Designing a minibinder against Lactobacillus polyferredoxin

The surface of Lactobacillus polyferredoxin that this binder covered was a helical stretch, mixing hydrophobic and charged side chains, together with the loops beside it. The binder was a helical protein of 93 residues that met the target through its first two helices. All structures and changes in binding were predicted by computer, and none was measured.

Target sequence: MIKYNPGSYSATAKGMSGEIKVDLTVDETAIKDMNVDVSGESIMFGKMAGPHLKDEILAKQSPDVDAITGATTTSKAVIEATKEALNQAKK

Starting binder sequence: MSEEEQLFKGFEILKKAGKENEAYIKKMAKKENFSPEEVREIFKRGRFLKNQKEVFSEFEEYGEIREAAEEIERFYEEEVKPLLEKVKKKYLN

The two are predicted to dock like this:
């Protein structure tokens, strides 16, 4: 089933300390690549949340993943930015 | 709170979360068959530990953090990888 207009899409959301940016590359049916910029967040929680949530979202092919314990605000921002970027891609 | 104090507070919280993931992996390593939920959890917790080791490795100038990264790497190689291979062979051809 075709889900997306192929291309690259970006969105932002406000995290705990700064802005979170998500970049997606999709084909017609899947998220092919994803970049999560959490550089504005607290050092250790921010660095953990970005890579972990990217891995979970790519594996699930959906932004509906659990927030990381202890990083709820950052997790929500990544999830919201991902949803917005995917909405831009939807047919 | 100083930047170093904030760093170590975050380190202690993530270290505790990592130990919970390790305990789950140890429990699953004793089993021969896994439900779909258990398979999903095994991969999720393995990814957590791998990412945690990479994040801790960015702060190796702090000996306590470096030692924790090394422990996670040993656990990953000795416990997580064999379990992932067992699950892949059985359920994901």
């Amino acid at each position: 089933m075709i889900k997306y207009n192929p291309g690259s899409y970006s969105a932002t959301a406000k995290g705990m300390s700064g802005e979170i940016k998500v970049d997606l590359t999709v084909d017609e049916t899947a998220i092919k690549d994803m970049n999560v910029d959490v550089s504005g967040e607290s050092i250790m929680f921010g660095k953990m949340a970005g890579p972990h949530l990217k891995d979970e979202i790519l594996a699930k092919q959906s932004p509906d993943v659990d927030a990381i314990t202890g990083a709820t605000t950052t997790s929500k921002a990544v999830i919201e930015a991902t949803k917005e970027a995917l909405n831009q891609a939807k047919k | 709170m100083s930047e170093e104090e904030q760093l170590f507070k975050g380190f202690e919280i993530l270290k505790k979360a990592g130990k919970e993931n390790e305990a789950y992996i140890k429990k699953m390593a004793k089993k021969e068959n896994f439900s779909p939920e258990e398979v999903r959890e095994i991969f999720k917790r393995g990814r957590f530990l791998k990412n945690q080791k990479e994040v801790f490795s960015e702060f190796e100038e702090y000996g306590e953090i470096r030692e924790a990264a090394e422990e996670i790497e040993r656990f990953y190689e000795e416990e997580v990888k064999p379990l992932l291979e067992k699950v892949k062979k059985k359920y994901l051809n």

Each trial made replacements in the working design, the best one found up to that point. Residues below are the binder's unless assigned to the target.

Trial 1 combined I13A, Q52E and V55L. I13 in the first helix had touched target F45, while in the second helix Q52 met target M48 and V55 met target K47 and M48. Computationally, this variant bound comparably to the working design, and it was set aside. All three positions kept their partners and L55 also reached target M44, suggesting some tolerance here.

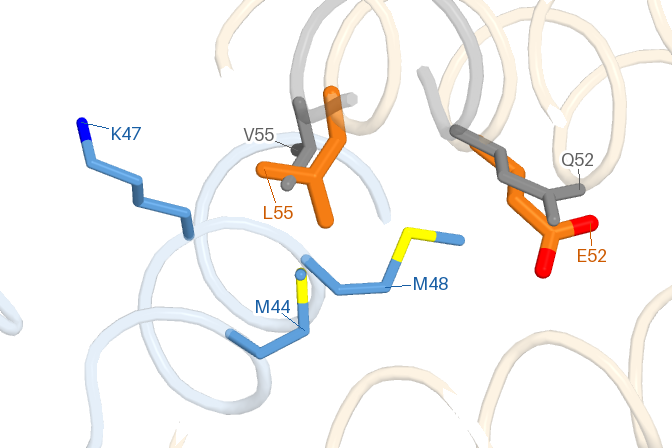
V55L and Q52E beside target M44, K47 and M48, with old side chains gray, new ones orange and target residues blue. The close-ups each come from a single predicted structure, whose polar contacts are dashed; only those that persist from model to model count as bonds in the text.

Trial 2 made L7V, E58D and F59H. L7 had rested against target M44, E58 had formed a salt bridge with target K47, and the loop residue F59 had covered target I43, M44 and K47. Versus the working design, the variant was predicted to bind worse and was dropped. It could not be placed reliably, perhaps because valine and histidine offered less hydrophobic cover.

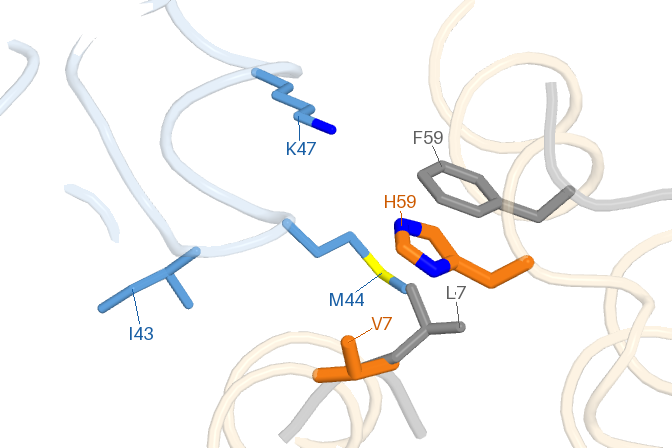
F59H and L7V beside target I43, M44 and K47.

Trial 3 tried K44R, F56W and E58D in the second helix. K44 had touched target E56 and paired with target D66, F56 had met target M44, and E58 target K47. The variant's modelled affinity was lower than the working design's, so it was rejected. No dependable pose emerged, though the result hinted that preserving charge or aromatic character was insufficient when size changed.

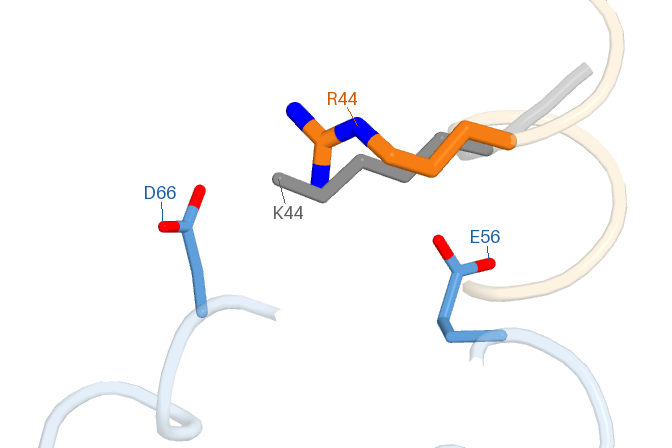
K44R beside target E56 and D66.

Trial 4 introduced F48W, F56K and F59R. F48 had lain against target M48 and H52, and the other two rings had shared target M44. In the calculation, this binder compared unfavorably with the working design and was discarded. Its placement was uncertain, but positive charges probably made poor neighbors for a greasy methionine and for target K47.

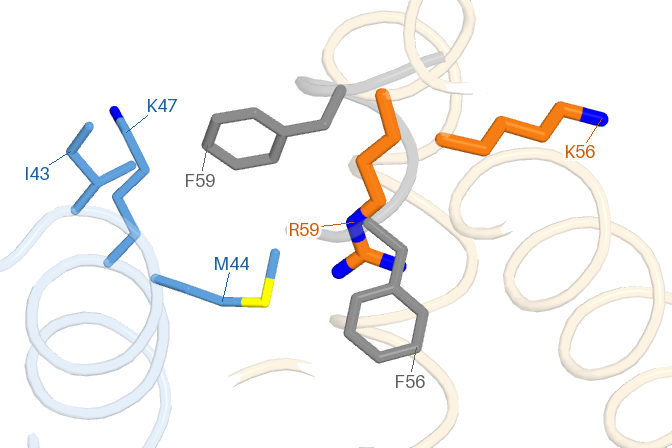
F59R and F56K, laid onto the earlier design's pose, beside target I43, M44 and K47.

Trial 5 made L14F, K50S and E58S. L14 in the first helix had touched target M44, F45 and M48, K50 had no regular partner, and E58 had paired with target K47. Versus the working design, this variant was predicted to bind far better, and it took over that role. F14 kept the leucine's contacts and extended to target G70 and A71, while S58 hydrogen-bonded to target K47. The larger ring plausibly filled space beside those small loop residues, although no replacement was tested alone.

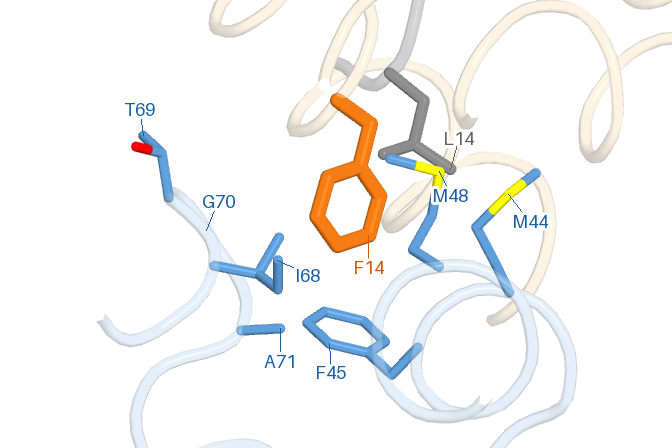
L14F among target M44, F45, M48 and I68 through A71.

Trial 6 paired G10Q with N51F. G10 had only grazed target M44 and F45, and N51 had hydrogen-bonded to the backbone of target M48 and touched target H52. Computed affinity was far below the working design's, and the pair was left out. There was no trustworthy pose to explain why.

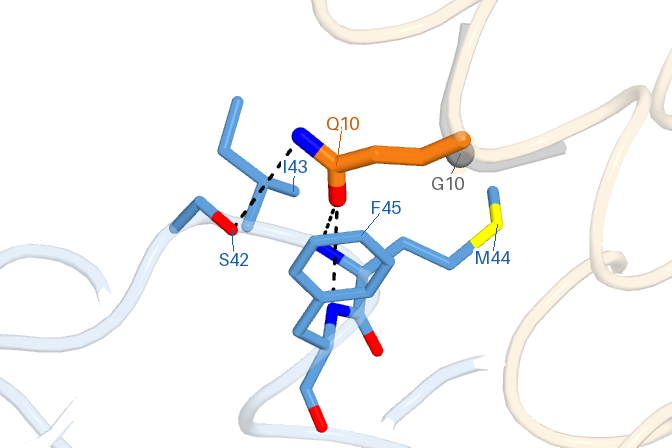
G10Q beside target S42, I43, M44 and F45.

Trial 7 repeated G10Q and N51F and added Q6N, at a first-helix residue that had brushed target S42. Computationally, this binder compared very unfavorably with the working design, which stayed. Its position was again unresolved, and shortening residue 6 evidently offered no rescue.

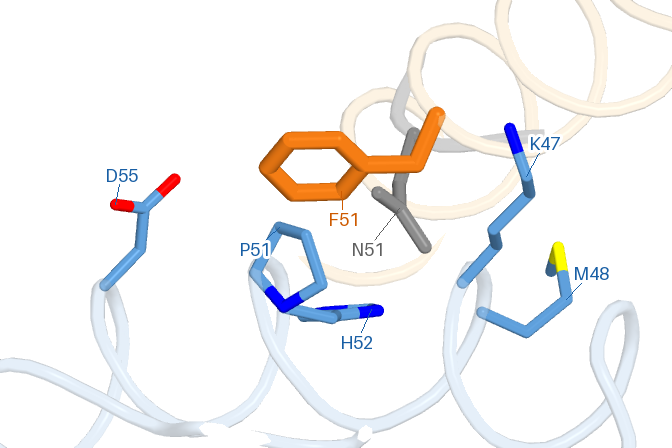
N51F beside target K47, M48, P51, H52 and D55.

Trial 8 combined G18A, at a position without a lasting target contact, with N51F, where the asparagine had met target M48 and H52. Against the working design, predicted binding was worse, and neither was kept. F51 lay against target M48, P51 and H52, but in this setting the packing may not have repaid the lost hydrogen bond.

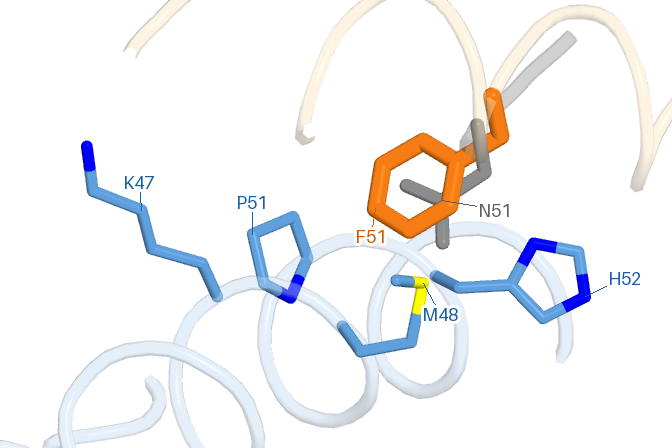
N51F beside target K47, M48, P51 and H52.

Trial 9 made Q52Y and K89E. Q52 had touched target M48, while K89 in the third helix had no regular partner. The variant's expected affinity was higher, and it became the working design. Y52 retained target M48, reached target I68 and hydrogen-bonded to the backbone of target T69. A ring tipped with a hydroxyl could thus span the target's helix and loop, making it the likelier contributor.

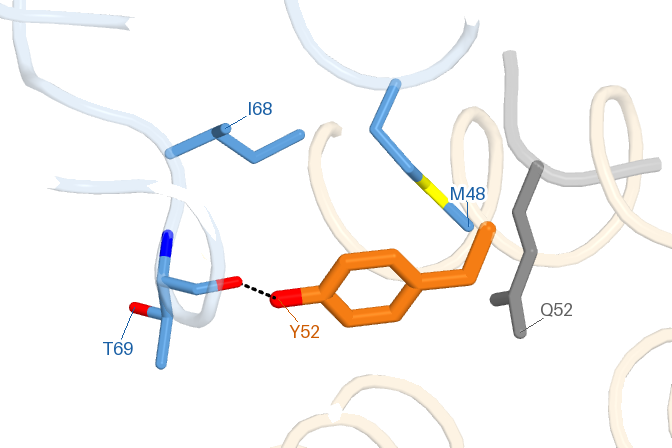
Q52Y beside target M48, I68 and T69.

Trial 10 brought together G10Q, G46A and N51F. G10 had skimmed target M44 and F45, G46 had no stable contact, and N51 had met target H52, I68 and the backbone of target M48. In the model, this binder compared favorably with the working design and replaced it. Q10 lay along target S42, M44 and F45 and hydrogen-bonded to that methionine's backbone. F51 settled against target H52, E56 and I68, and R47 gained a salt bridge to target D66. Since G10Q and N51F had fared badly in trial 6, their value probably depended on context, perhaps on Y52 or on helix stabilization by A46.

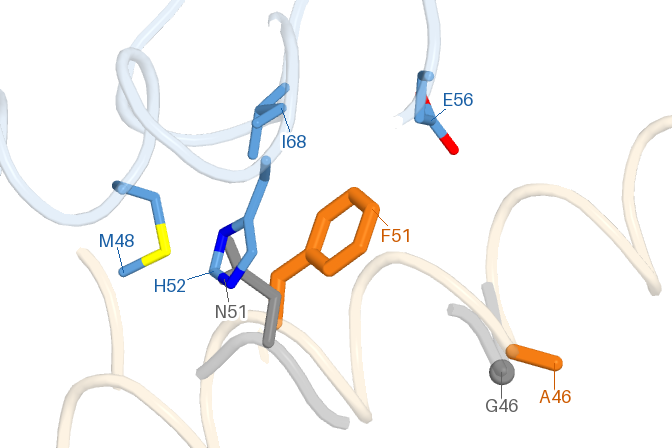
N51F and G46A with target M48, H52, E56 and I68.

Trial 11 tried L7K and R47K. L7 had touched target M44, and R47 had formed salt bridges with target E56 and D66. Versus the working design, the variant was predicted to bind far worse and was dropped. The binder shifted, its new lysine at 47 paired only with target E56, and both K7 and Q10 were out of contact with target M44. Lysine likely matched neither leucine's hydrophobicity nor arginine's ability to span two acids.

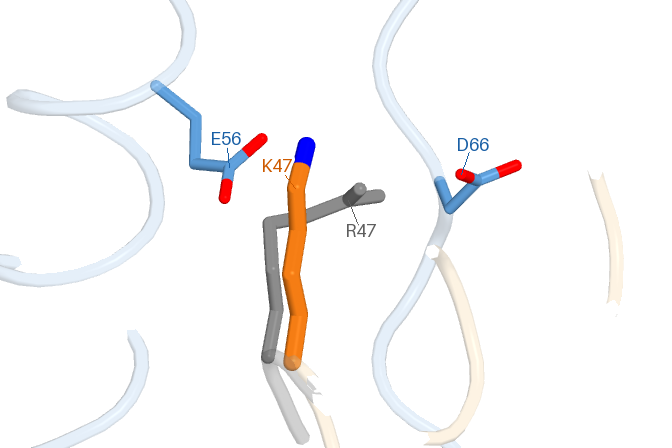
R47K beside target E56 and D66.

Trial 12 made G18A and K27E in the first helix and L83F in the third, none at a residue in regular contact with the target. Computed affinity was about that of the working design, which was retained. The new side chains also found no steady partners, and an added salt bridge from R40 to target D66 brought no evident benefit.

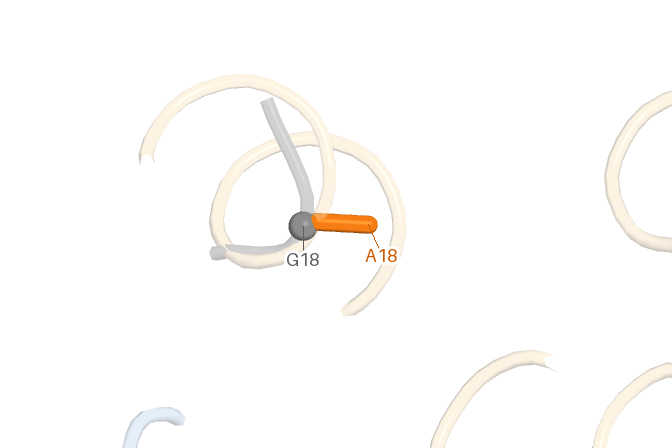
G18A, with no target residue near enough to draw.

Trial 13 introduced F14A, F48M and F56Q. F14 had touched target M44, F45, M48, G70 and A71, F48 by then lay on target D66, I68 and T69, and F56 met target M44. Computationally, this binder compared very unfavorably with the working design and was discarded. No reliable pose remained, and removing three rings presumably stripped away much of the hydrophobic packing.

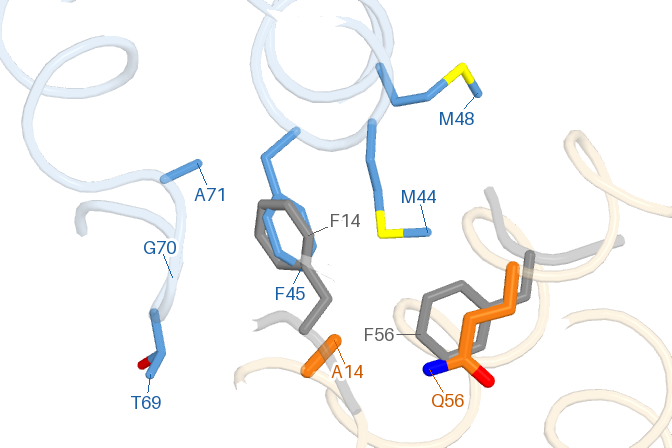
F14A and F56Q beside target M44, F45, M48 and T69 through A71.

Trial 14 made Q10V, F51S and S58L. Q10 and S58 had hydrogen-bonded to target M44 and K47, respectively, and F51 had covered target H52, E56 and I68. Relative to the working design, predicted binding was far worse, and the set was rejected. The geometry was uncertain, but losing two hydrogen-bonding side chains and a ring was a plausible cause.

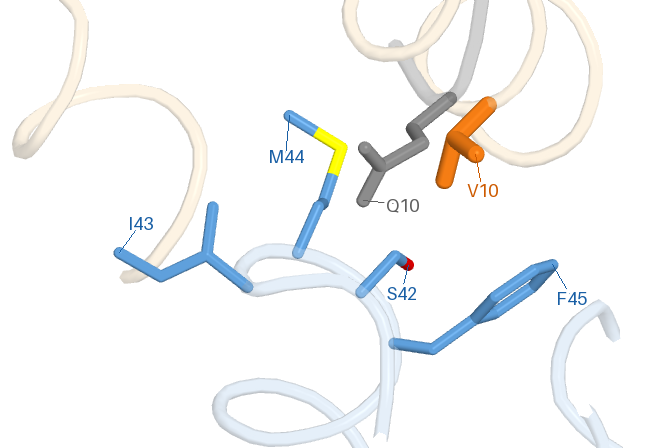
Q10V beside target S42, I43, M44 and F45.

Trial 15 altered the second helix with R47S, E54M and V55T. R47 had paired with target E56 and D66, E54 had hydrogen-bonded to target H52, and V55 had touched target K47 and M48. Modelled affinity was far lower than the working design's, so nothing carried forward. S47 hydrogen-bonded to target H52 and E56, M54 met target M48, and T55 met target F45 and M48. These contacts apparently could not make up for the lost salt bridges and reduced first-helix packing.

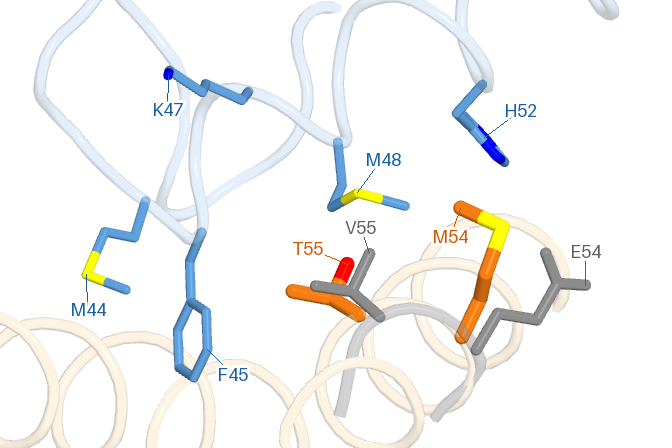
V55T and E54M beside target M44, F45, K47, M48 and H52.

Trial 16 paired S35T in a loop with K53Y in the second helix, where neither old residue had a lasting target contact. In the calculation, the variant compared very unfavorably with the working design and was set aside. Neither new residue engaged the target, yet Q10 lost its hydrogen bond to target M44 and F11 left that methionine. The contacts did not explain this indirect effect.

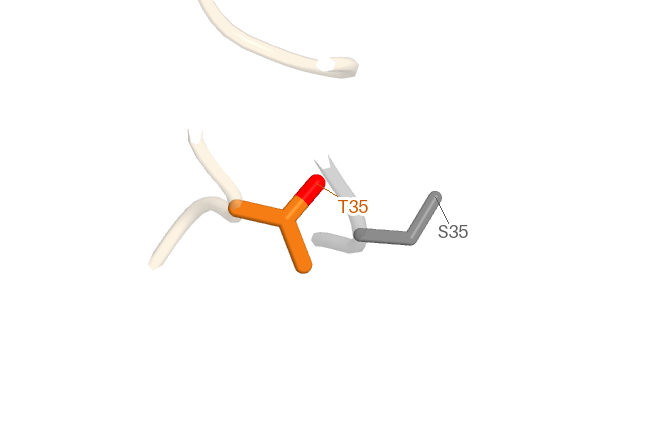
S35T, with no target residue near enough to draw.

Trial 17 made R47N, F48L and E54L. R47 had paired with target E56 and D66, F48 had covered target D66, I68 and T69, and E54 had bonded to target H52. Versus the working design, this variant was predicted to bind far worse and was dropped. It lacked a dependable pose, possibly because charge pairing and aromatic packing at the target's loop were removed together.

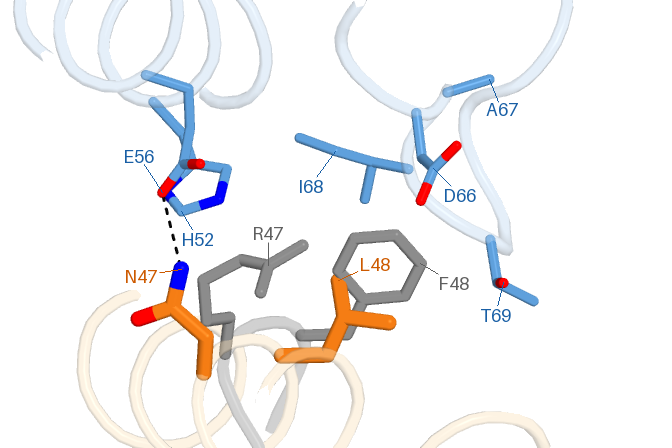
F48L and R47N beside target H52, E56 and D66 through T69.

The best design overall came from trial 10 and carried G10Q, L14F, G46A, K50S, N51F, Q52Y, E58S and K89E. It was predicted to bind far better than the starting design, through a confidently modelled interface.

Final binder sequence: MSEEEQLFKQFEIFKKAGKENEAYIKKMAKKENFSPEEVREIFKRARFLSFYKEVFSSFEEYGEIREAAEEIERFYEEEVKPLLEKVKEKYLN

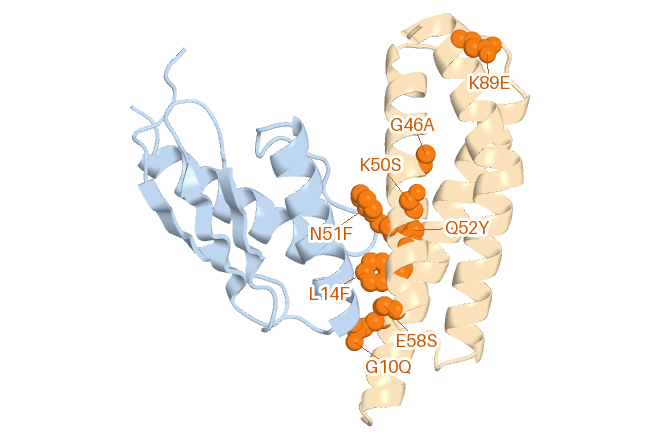
The final complex, with the target pale blue, the binder pale orange and side chains that differ from the start as orange spheres.

The predictions favored a binder that surrounded target M44, F45 and M48 with hydrophobic side chains, including L7, F11, F14, V55, F56 and F59, and reached the target's loop from D66 to A71 with aromatic rings at 14, 48, 51 and 52. Around that core, they favored arginine at 47 between target E56 and D66, along with hydrogen bonds from Q10, Y52, E54 and S58, although Q10 and F51 succeeded only in a design that also held A46, Y52 and E89. Because replacements always came in groups, these preferences remained inferences. The predictions argued against placing positive charges beside target M44, shrinking the interface rings, exchanging hydrogen-bonding side chains at 10, 54 or 58 for greasy ones, and assuming that a residue without target contacts was free to change.